Biochemist: What is the target, and where does the antibody sit on it?

Structural biologist: It is an MqsA family antitoxin from a type II toxin-antitoxin system of Bacillota. The site spans loops, strands and the face of a helix.

Biochemist: Here is the target sequence: MDCFLCKGKLTESTTTYVADLGNIIVIVKNVPCHKCIQCGEESFSGTVVAQLERIVDQLRSTLTEIAVVNYDNRAA

The starting antibody Fv, numbered sequentially along each chain, is: VH: QVQLVQSGAEVKKPGASVKVSCKAFGYDFTNLTIHWVRQAPGQGLEWVGWIRILFGTKRYAQKFQGRVTMTRDTSISTAYMELSRLRSDDTAVYYCARSASWSSNILASWGQGTMVTVSS VL: DIQMTQSPSSVSASVGDRVTIACQASQYIYNNLNWYQQRPGKAPQLLIYAASNLKSGVPSRFSGSGSGTDFTLTINSLQPEDFATYYCQQSRFYPLTFGGGTKLEIK

Predicted structure:
């Protein structure tokens, strides 16, 4: 898969995902991503997006204002 | 190929509301952000806000806060922008645009635009 | 809000000419500057992102330079299809803001 913007080659990397849902801020560290070696743009696979959805949905039901979790602790 | 197809032109009276749709093709709609940008006739571009599709989180330019609502329906890959309490100076072409990546503010692909005319 | 000042507001040029369009941000935005082309009656299209990166499929006669507050779009060997309005846009701070546009007329 190549970069949407510049068609450069993608490499595997990690990044921090932040979602501010209003009542809670969720921070997910070490999220797998693809980074373009040419322009530096980052993207997620569909599998990672689905896992982020599950992680955030689990945390949404907690009664806390900020949650910081590691993506790796949630992977099978 | 990435394509954003918007709903047709609208003519509205002052005080009414308008809801513009933006249907996405050719990419994973859920993974990205849809921005809304408007352009009054003969004028430049004005950012209205964005919606991050995955969780439905939103950010609006302050001048539209309280009058704009951005939503999405992932089952039909469609984003929506609703603008209420319309005034004549809301007459503009409204564009949706997808981000380059999930959090990017680079407007990589644009819809064809929807003309909204507000007249008495 | 960050003001984006484009100059000139319009320019007339001939096919084959080199055209330079300037964009100035009211605050430091690093390289968070994008350029869009809007042909008459059409939606804007991304040309250049992060100050100097060409979007795939954009002709190499387009180039961008600058950082911080002062940015330039250059079109080498102007073609008839380049007749359009050009906008810069900063992507660093909310609200996202655009320059006033530069209308390029071909004579």
């Amino acid at each position: 898969m190549d970069c949407f913007l510049c068609k450069g080659k993608l490499t595997e990397s990690t990044t921090t995902y932040v979602a501010d849902l209003g009542n809670i801020i969720v921070i997910v560290k070490n999220v797998p991503c693809h980074k373009c070696i040419q322009c530096g743009e980052e993207s997620f696979s569909g599998t990672v997006v689905a896992q982020l959805e599950r992680i955030v949905d689990q945390l949404r039901s907690t009664l806390t204002e900020i949650a910081v979790v590691n993506y790796d602790n949630r992977a099978a | 190929q990435v394509q954003l197809v918007q709903s047709g032109a609208e003519v509205k009276k002052p005080g009414a509301s308008v809801k513009v749709s933006c249907k996405a093709f050719g990419y994973d709609f859920t993974n990205l952000t849809i921005h809304w940008v408007r352009q009054a006739p003969g004028q430049g571009l004005e950012w209205v806000g964005w919606i991050r599709i995955l969780f439905g989180t939103k950010r609006y330019a302050q001048k539209f806060q309280g009058r704009v609502t951005m939503t999405r329906d992932t089952s039909i890959s469609t984003a929506y922008m609703e603008l209420s309490r319309l005034r004549s100076d809301d007459t503009a072409v409204y564009y949706c645009a997808r981000s380059a990546s999930w959090s990017s503010n680079i407007l990589a692909s644009w819809g064809q635009g929807t003309m909204v005319t507000v007249s008495s | 809000d960050i003001q984006m000042t484009q100059s000139p507001s319009s320019v007339s040029a001939s096919v084959g000419d080199r055209v330079t369009i300037a964009c100035q941000a009211s605050q430091y935005i690093y390289n968070n500057l994008n350029w869009y082309q809007q042909r008459p009656g059409k939606a804007p299209q991304l040309l250049i992102y992060a100050a100097s990166n060409l979007k795939s499929g954009v002709p190499s006669r387009f180039s961008g330079s600058g950082s911080g507050t002062d940015f330039t779009l250059t079109i080498n060997s102007l073609q008839p299809e380049d007749f359009a309005t050009y906008y810069c846009q900063q992507s660093r701070f909310y609200p996202l803001t655009f320059g006033g546009g530069t209308k390029l007329e071909i004579k």

What holds them together?

Structural biologist: Every structure and outcome here is computed from predicted interfaces, not measured. Heavy-chain W102 rests against target Y17 and F44, while heavy-chain S101 hydrogen-bonds to target E41 and the E42 backbone. Heavy-chain N31, L54 and F55 meet the helix, and both chains touch the target loop carrying F4 and L5.

Biochemist: Is heavy-chain N31→Y/S101→H/W102→L harmful or helpful?

Structural biologist: Neither, the prediction suggests. The swaps replace a CDR-H1 contact with target V49, plus that serine and tryptophan in CDR-H3. The mutant cannot be placed reliably, so contacts don't explain the tie. The starting design remains the running best.

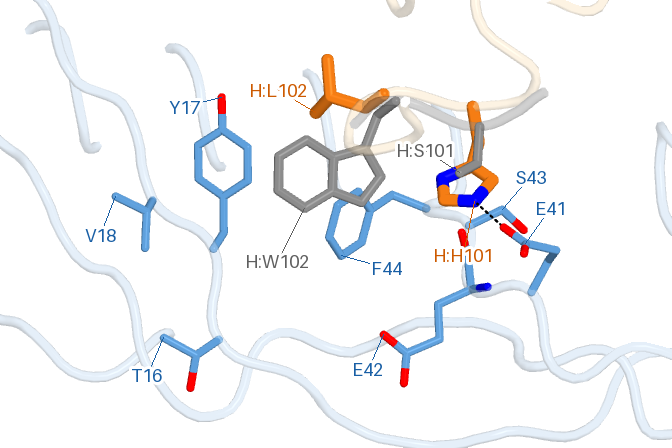
Heavy-chain W102→L/S101→H, with old side chains gray, new ones orange and target residues, including Y17, E41 and F44, blue. Only one of the repeated predictions is pictured each time, with dashes for its possible hydrogen bonds; the text counts only contacts that most of the models share.

Biochemist: Is binding enhanced by heavy-chain L54→E/F55→W/R98→W?

Structural biologist: No, predicted binding is essentially unaltered. The pose shifts: CDR-H2 positions 54 and 55 leave target Y17, V49, E53 and V56 for G46, T47 and A50. Heavy-chain 98 keeps touching target F4, and heavy-chain R52 gains a salt bridge to target E53. Gains and losses may cancel, and the swaps are dropped.

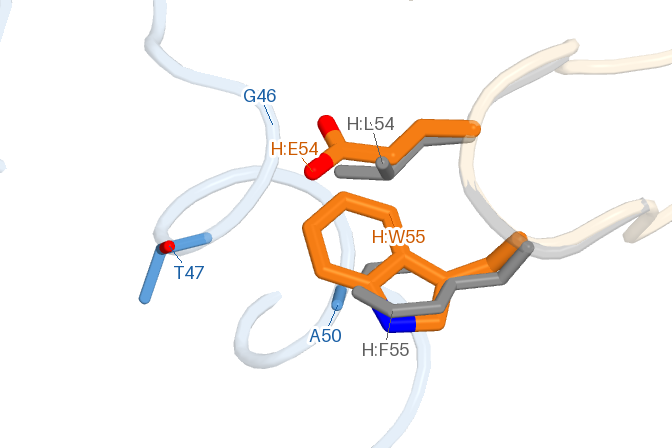
Heavy-chain F55→W/L54→E beside target G46, T47 and A50, with the old binder laid onto the new pose.

Biochemist: How does heavy-chain W102→T/S104→N look for binding?

Structural biologist: Poor; modelled binding deteriorates. Heavy-chain S104 only grazes target E41 beforehand, so I suspect threonine is too small to cover target Y17 and F44. The pose is uncertain, though, and neither swap is isolated.

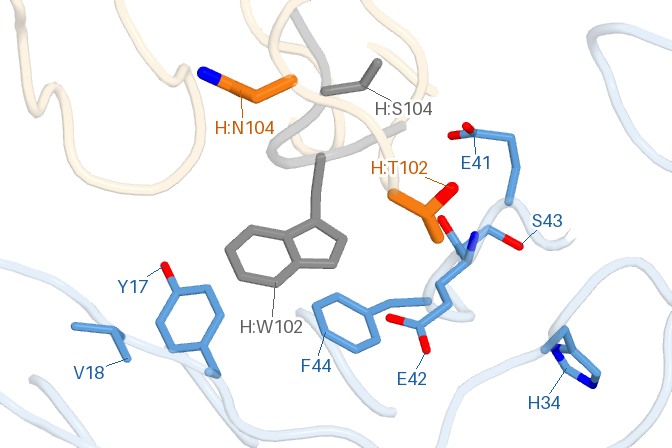
Heavy-chain W102→T/S104→N, laid onto the earlier pose, near target Y17, E41 and F44.

Biochemist: Would heavy-chain W102→Y likely compromise the hold on the target?

Structural biologist: Unlikely; the computed hold stays about the same. Tyrosine touches target V49 instead of Y17 and F44, perhaps trading one nonpolar contact for another. We keep the starting design.

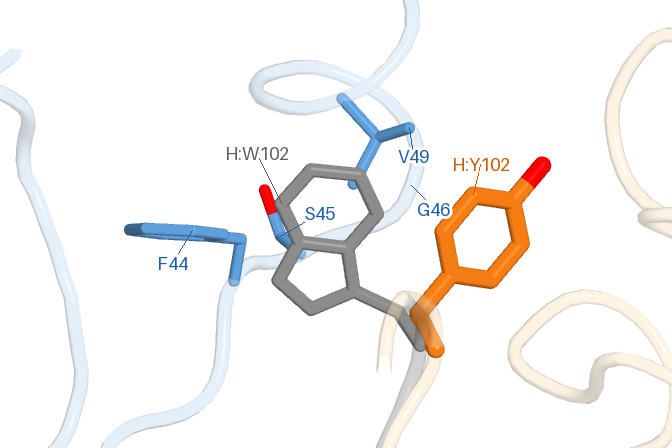
Heavy-chain W102→Y near target F44 and V49, with the old binder laid onto the new pose.

Biochemist: Is heavy-chain S101→R harmful or helpful?

Structural biologist: Harmful, by prediction. It removes the small side chain at the position that hydrogen-bonds to target E41 and E42. Arginine's charge might suit those glutamates, but its length may not fit. Without a dependable pose, that remains an inference.

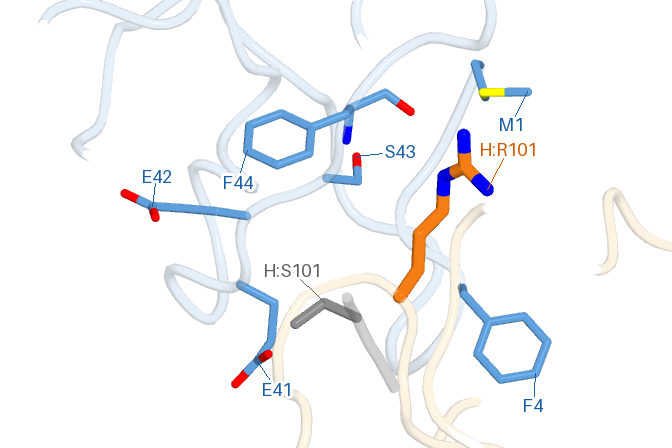
Heavy-chain S101→R, laid onto the earlier pose, near target F4, E41 and E42.

Biochemist: Is binding enhanced by heavy-chain T57→V/S101→G?

Structural biologist: No, it is predicted to diminish. Heavy-chain T57, in CDR-H2, only brushes target D20 and L21. Glycine removes the serine hydroxyl and may loosen CDR-H3, but the new contacts are unresolved and either swap could contribute.

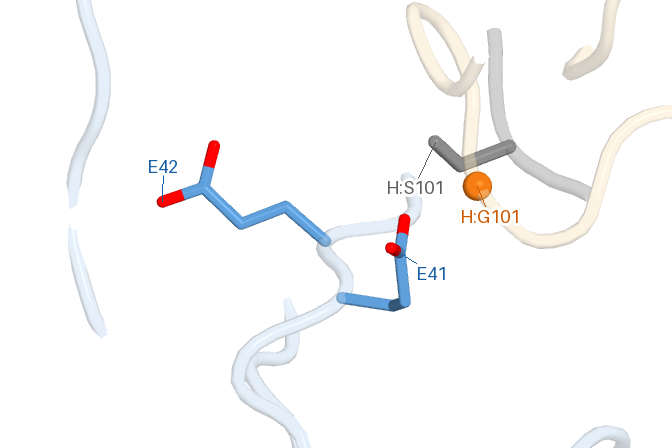
Heavy-chain S101→G beside target E41 and E42.

Biochemist: How does heavy-chain T30→K/N31→Q with light-chain Y49→V look?

Structural biologist: Promising: predicted binding improves, making this the running best. Where threonine hardly reaches target V49, heavy-chain K30 forms a salt bridge with target E53. Heavy-chain Q31 still touches target V49, and the valine in the light-chain framework still meets target L5 and C39. Heavy-chain S104 also gains a hydrogen bond to target E41. The new polar pairings plausibly help, but no single swap can claim the gain.

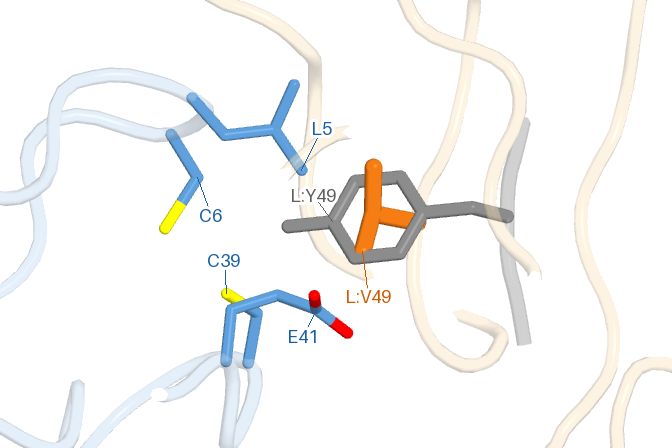
Light-chain Y49→V beside target L5, C6, C39 and E41.

Biochemist: Would light-chain L54→F/K55→E likely compromise the hold?

Structural biologist: Yes, the model suggests so. In CDR-L2, L54 skims target L5 and C6, while K55 lies against target L5. Reversing a charge near an acidic target could be costly, but there is no trustworthy pose to confirm it.

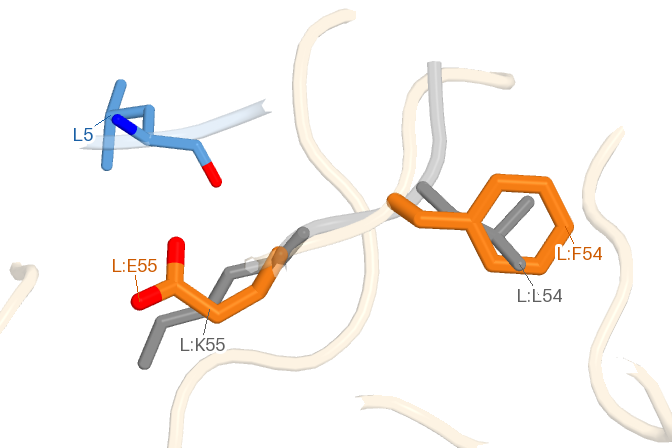
Light-chain L54→F/K55→E near target L5.

Biochemist: Is heavy-chain Q31→F/W102→I harmful or helpful?

Structural biologist: Helpful, the prediction says, and both carry forward. Phenylalanine covers target G46 as well as V49, plausibly because glycine leaves room for a flat ring against the helix. Isoleucine keeps the contacts with target Y17 and F44, so that patch accepts an aliphatic partner too. Heavy-chain T57 also settles against target L21.

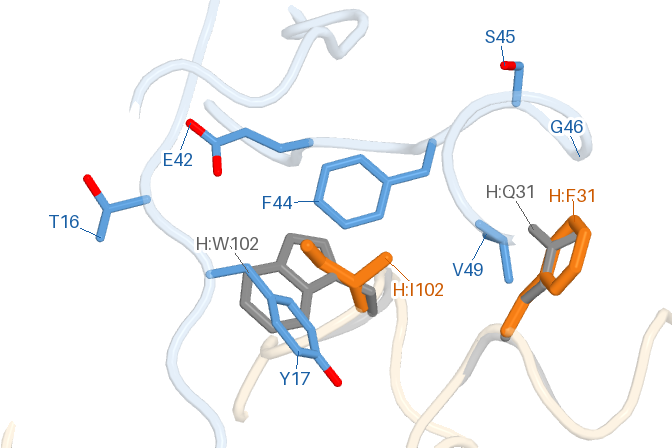
Heavy-chain W102→I/Q31→F with target Y17, F44, G46 and V49.

Biochemist: Is binding enhanced by heavy-chain S101→R/I102→L?

Structural biologist: No, computed binding is diminished. Leucine retains target Y17 and F44, whereas arginine leans on target F4 and gives up serine's hydrogen bonds to target E41 and E42. That loss is the likelier cause, since the arginine also fares worse alone.

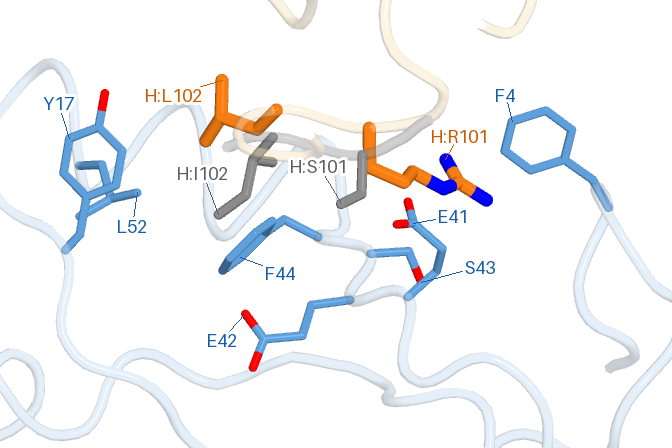
Heavy-chain I102→L/S101→R with target F4, Y17, E41, E42 and F44.

Biochemist: How does heavy-chain I102→Y with light-chain V49→Y look?

Structural biologist: Promising: modelled binding improves, giving a new running best. Heavy-chain Y102 keeps target Y17 and F44, adds V49 and hydrogen-bonds to E53, a mix suited to a ring with a polar tip. The restored light-chain tyrosine reaches target E41 besides L5 and C39. The pose shifts, breaking the heavy-chain K30 salt bridge and moving heavy-chain F55 from target Y17 and V56 toward R54. Tyrosine at 102 is neutral in the starting design, so any benefit seems to depend on its surroundings.

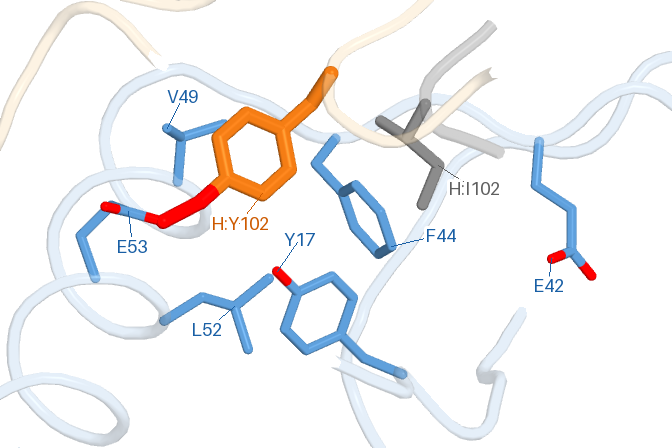
Heavy-chain I102→Y among target Y17, F44, V49 and E53.

Biochemist: Would heavy-chain Y102→R/S103→Y likely compromise the hold?

Structural biologist: Yes, and severely in the prediction. Arginine puts a charge where tyrosine fills a largely nonpolar patch, and a bulky ring replaces the serine lying against target Y17. Lost packing and crowding are both plausible, though the mutant's placement is uncertain.

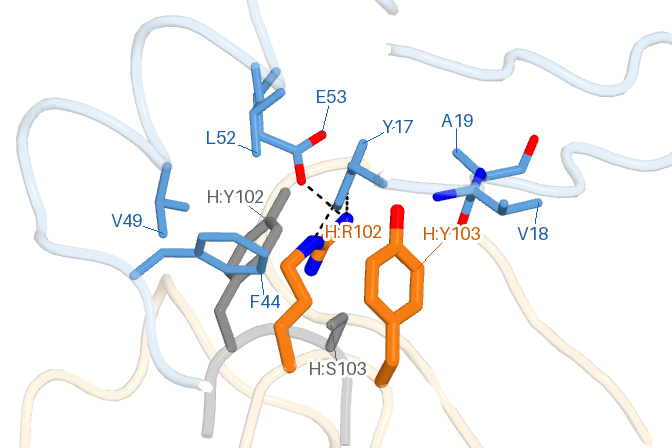
Heavy-chain Y102→R/S103→Y near target Y17, F44, V49 and E53.

Biochemist: Is heavy-chain T57→I with light-chain K55→R harmful or helpful?

Structural biologist: Helpful, as modelled, and both join the running best. Isoleucine gives up threonine's hydrogen bond to target E53 but keeps L21 and spreads along the helix over E53, V56 and D57. Heavy-chain F55 gains a backbone hydrogen bond to target E53, and heavy-chain R59 and light-chain Y94 reach target D20. Light-chain R55 only grazes target F4 and L5, so the isoleucine seems the likelier contributor, though it isn't isolated.

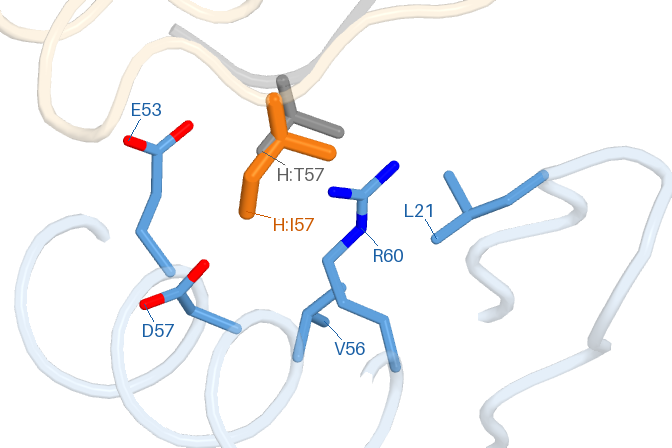
Heavy-chain T57→I with target L21, E53, V56, D57 and R60.

Biochemist: Is binding enhanced by heavy-chain F31→Q?

Structural biologist: No, predicted binding is greatly diminished. Glutamine scarcely reaches target S45, G46 and V49, and heavy-chain F55, I57 and R59 lose contact with target D57, V56 and D20, respectively. Although glutamine features in an earlier improvement, this lone swap favors phenylalanine, whose ring may also steady neighboring CDR-H2.

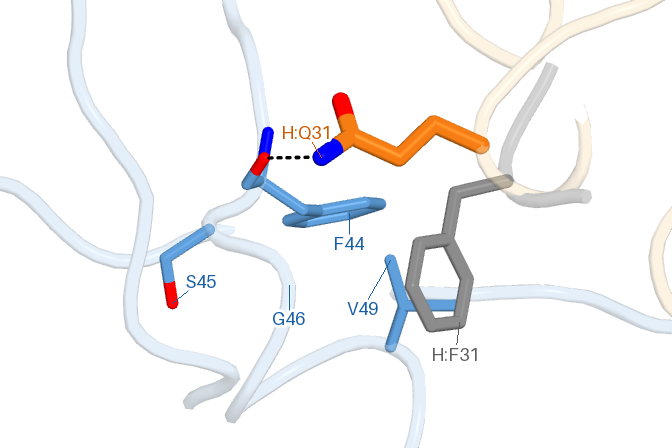
Heavy-chain F31→Q near target S45, G46 and V49, with the old binder laid onto the new pose.

Biochemist: How does heavy-chain D28→E look?

Structural biologist: Unremarkable, with computed binding about unchanged. Neither residue makes a lasting target contact from this CDR-H1 position, and the charge is conserved. The aspartate stays.

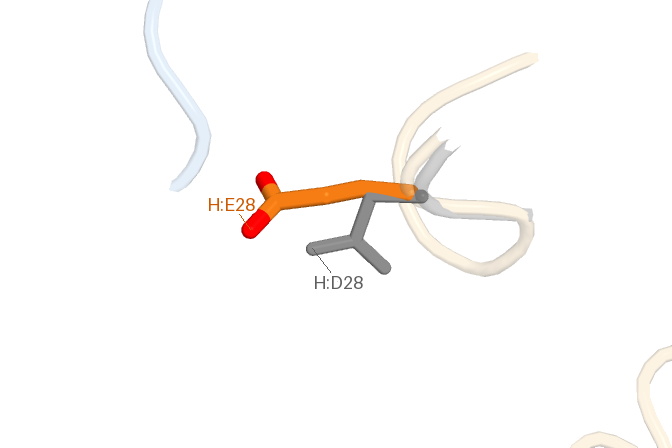
Heavy-chain D28→E, with no target residue close enough to draw.

Biochemist: Would heavy-chain W50→I likely compromise the hold?

Structural biologist: Unlikely; the hold is predicted to tighten, and the swap is kept. Tryptophan at this CDR-H2 position touches target L21, whereas isoleucine has no steady contact. Heavy-chain R59 moves its packing from target D20 to G22, heavy-chain S103 gains target F44, and heavy-chain I57 loses target E53. Removing bulk may let the neighbors settle, but the contacts don't clearly explain the gain.

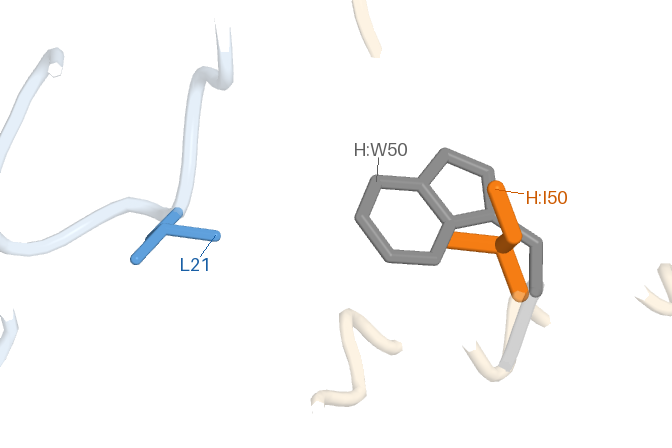
Heavy-chain W50→I near target L21.

Biochemist: Which design is best overall?

Structural biologist: That mutant, predicted to bind far better than the start and with a confidently modelled interface. It carries heavy-chain T30→K/N31→F/W50→I/T57→I/W102→Y and light-chain K55→R.

Its sequence is: VH: QVQLVQSGAEVKKPGASVKVSCKAFGYDFKFLTIHWVRQAPGQGLEWVGIIRILFGIKRYAQKFQGRVTMTRDTSISTAYMELSRLRSDDTAVYYCARSASYSSNILASWGQGTMVTVSS VL: DIQMTQSPSSVSASVGDRVTIACQASQYIYNNLNWYQQRPGKAPQLLIYAASNLRSGVPSRFSGSGSGTDFTLTINSLQPEDFATYYCQQSRFYPLTFGGGTKLEIK

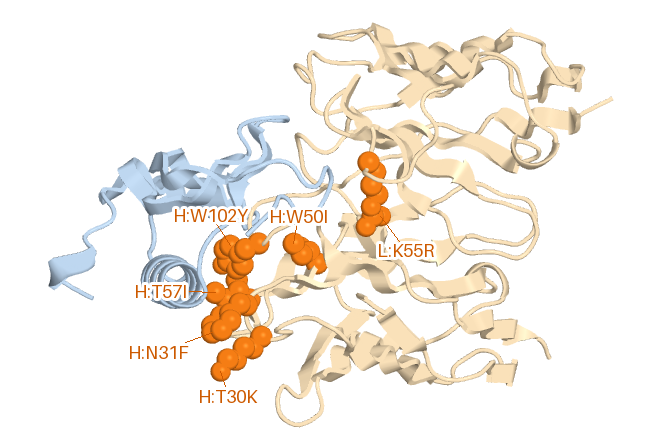
The whole final complex, with the target pale blue, the binder pale orange and side chains that differ from the start as orange spheres.

Biochemist: So what does this target want from a binder?

Structural biologist: The predictions favor nonpolar cover along its helix, most clearly heavy-chain F31 over target G46 and V49, with heavy-chain L54, F55 and I57 further along. At heavy-chain 102 they favor a sizeable, mostly nonpolar side chain, with tyrosine in this setting linking target Y17 and F44 to E53. Small serines suit the positions on either side, heavy-chain S101 bonding to the target E42 backbone. Heavy-chain R59 pairs with target D20, and heavy-chain 50 does better with isoleucine than tryptophan. The target's F4 and L5 loop rests on heavy-chain R98, A100 and A108 and light-chain Y49 and S56.

The predictions argue against arginine at heavy-chain 101 and against trading heavy-chain F31 for glutamine. Less certainly, because the swaps come in pairs, they disfavor glycine at heavy-chain 101, threonine or arginine at 102, tyrosine at 103, and light-chain L54→F/K55→E.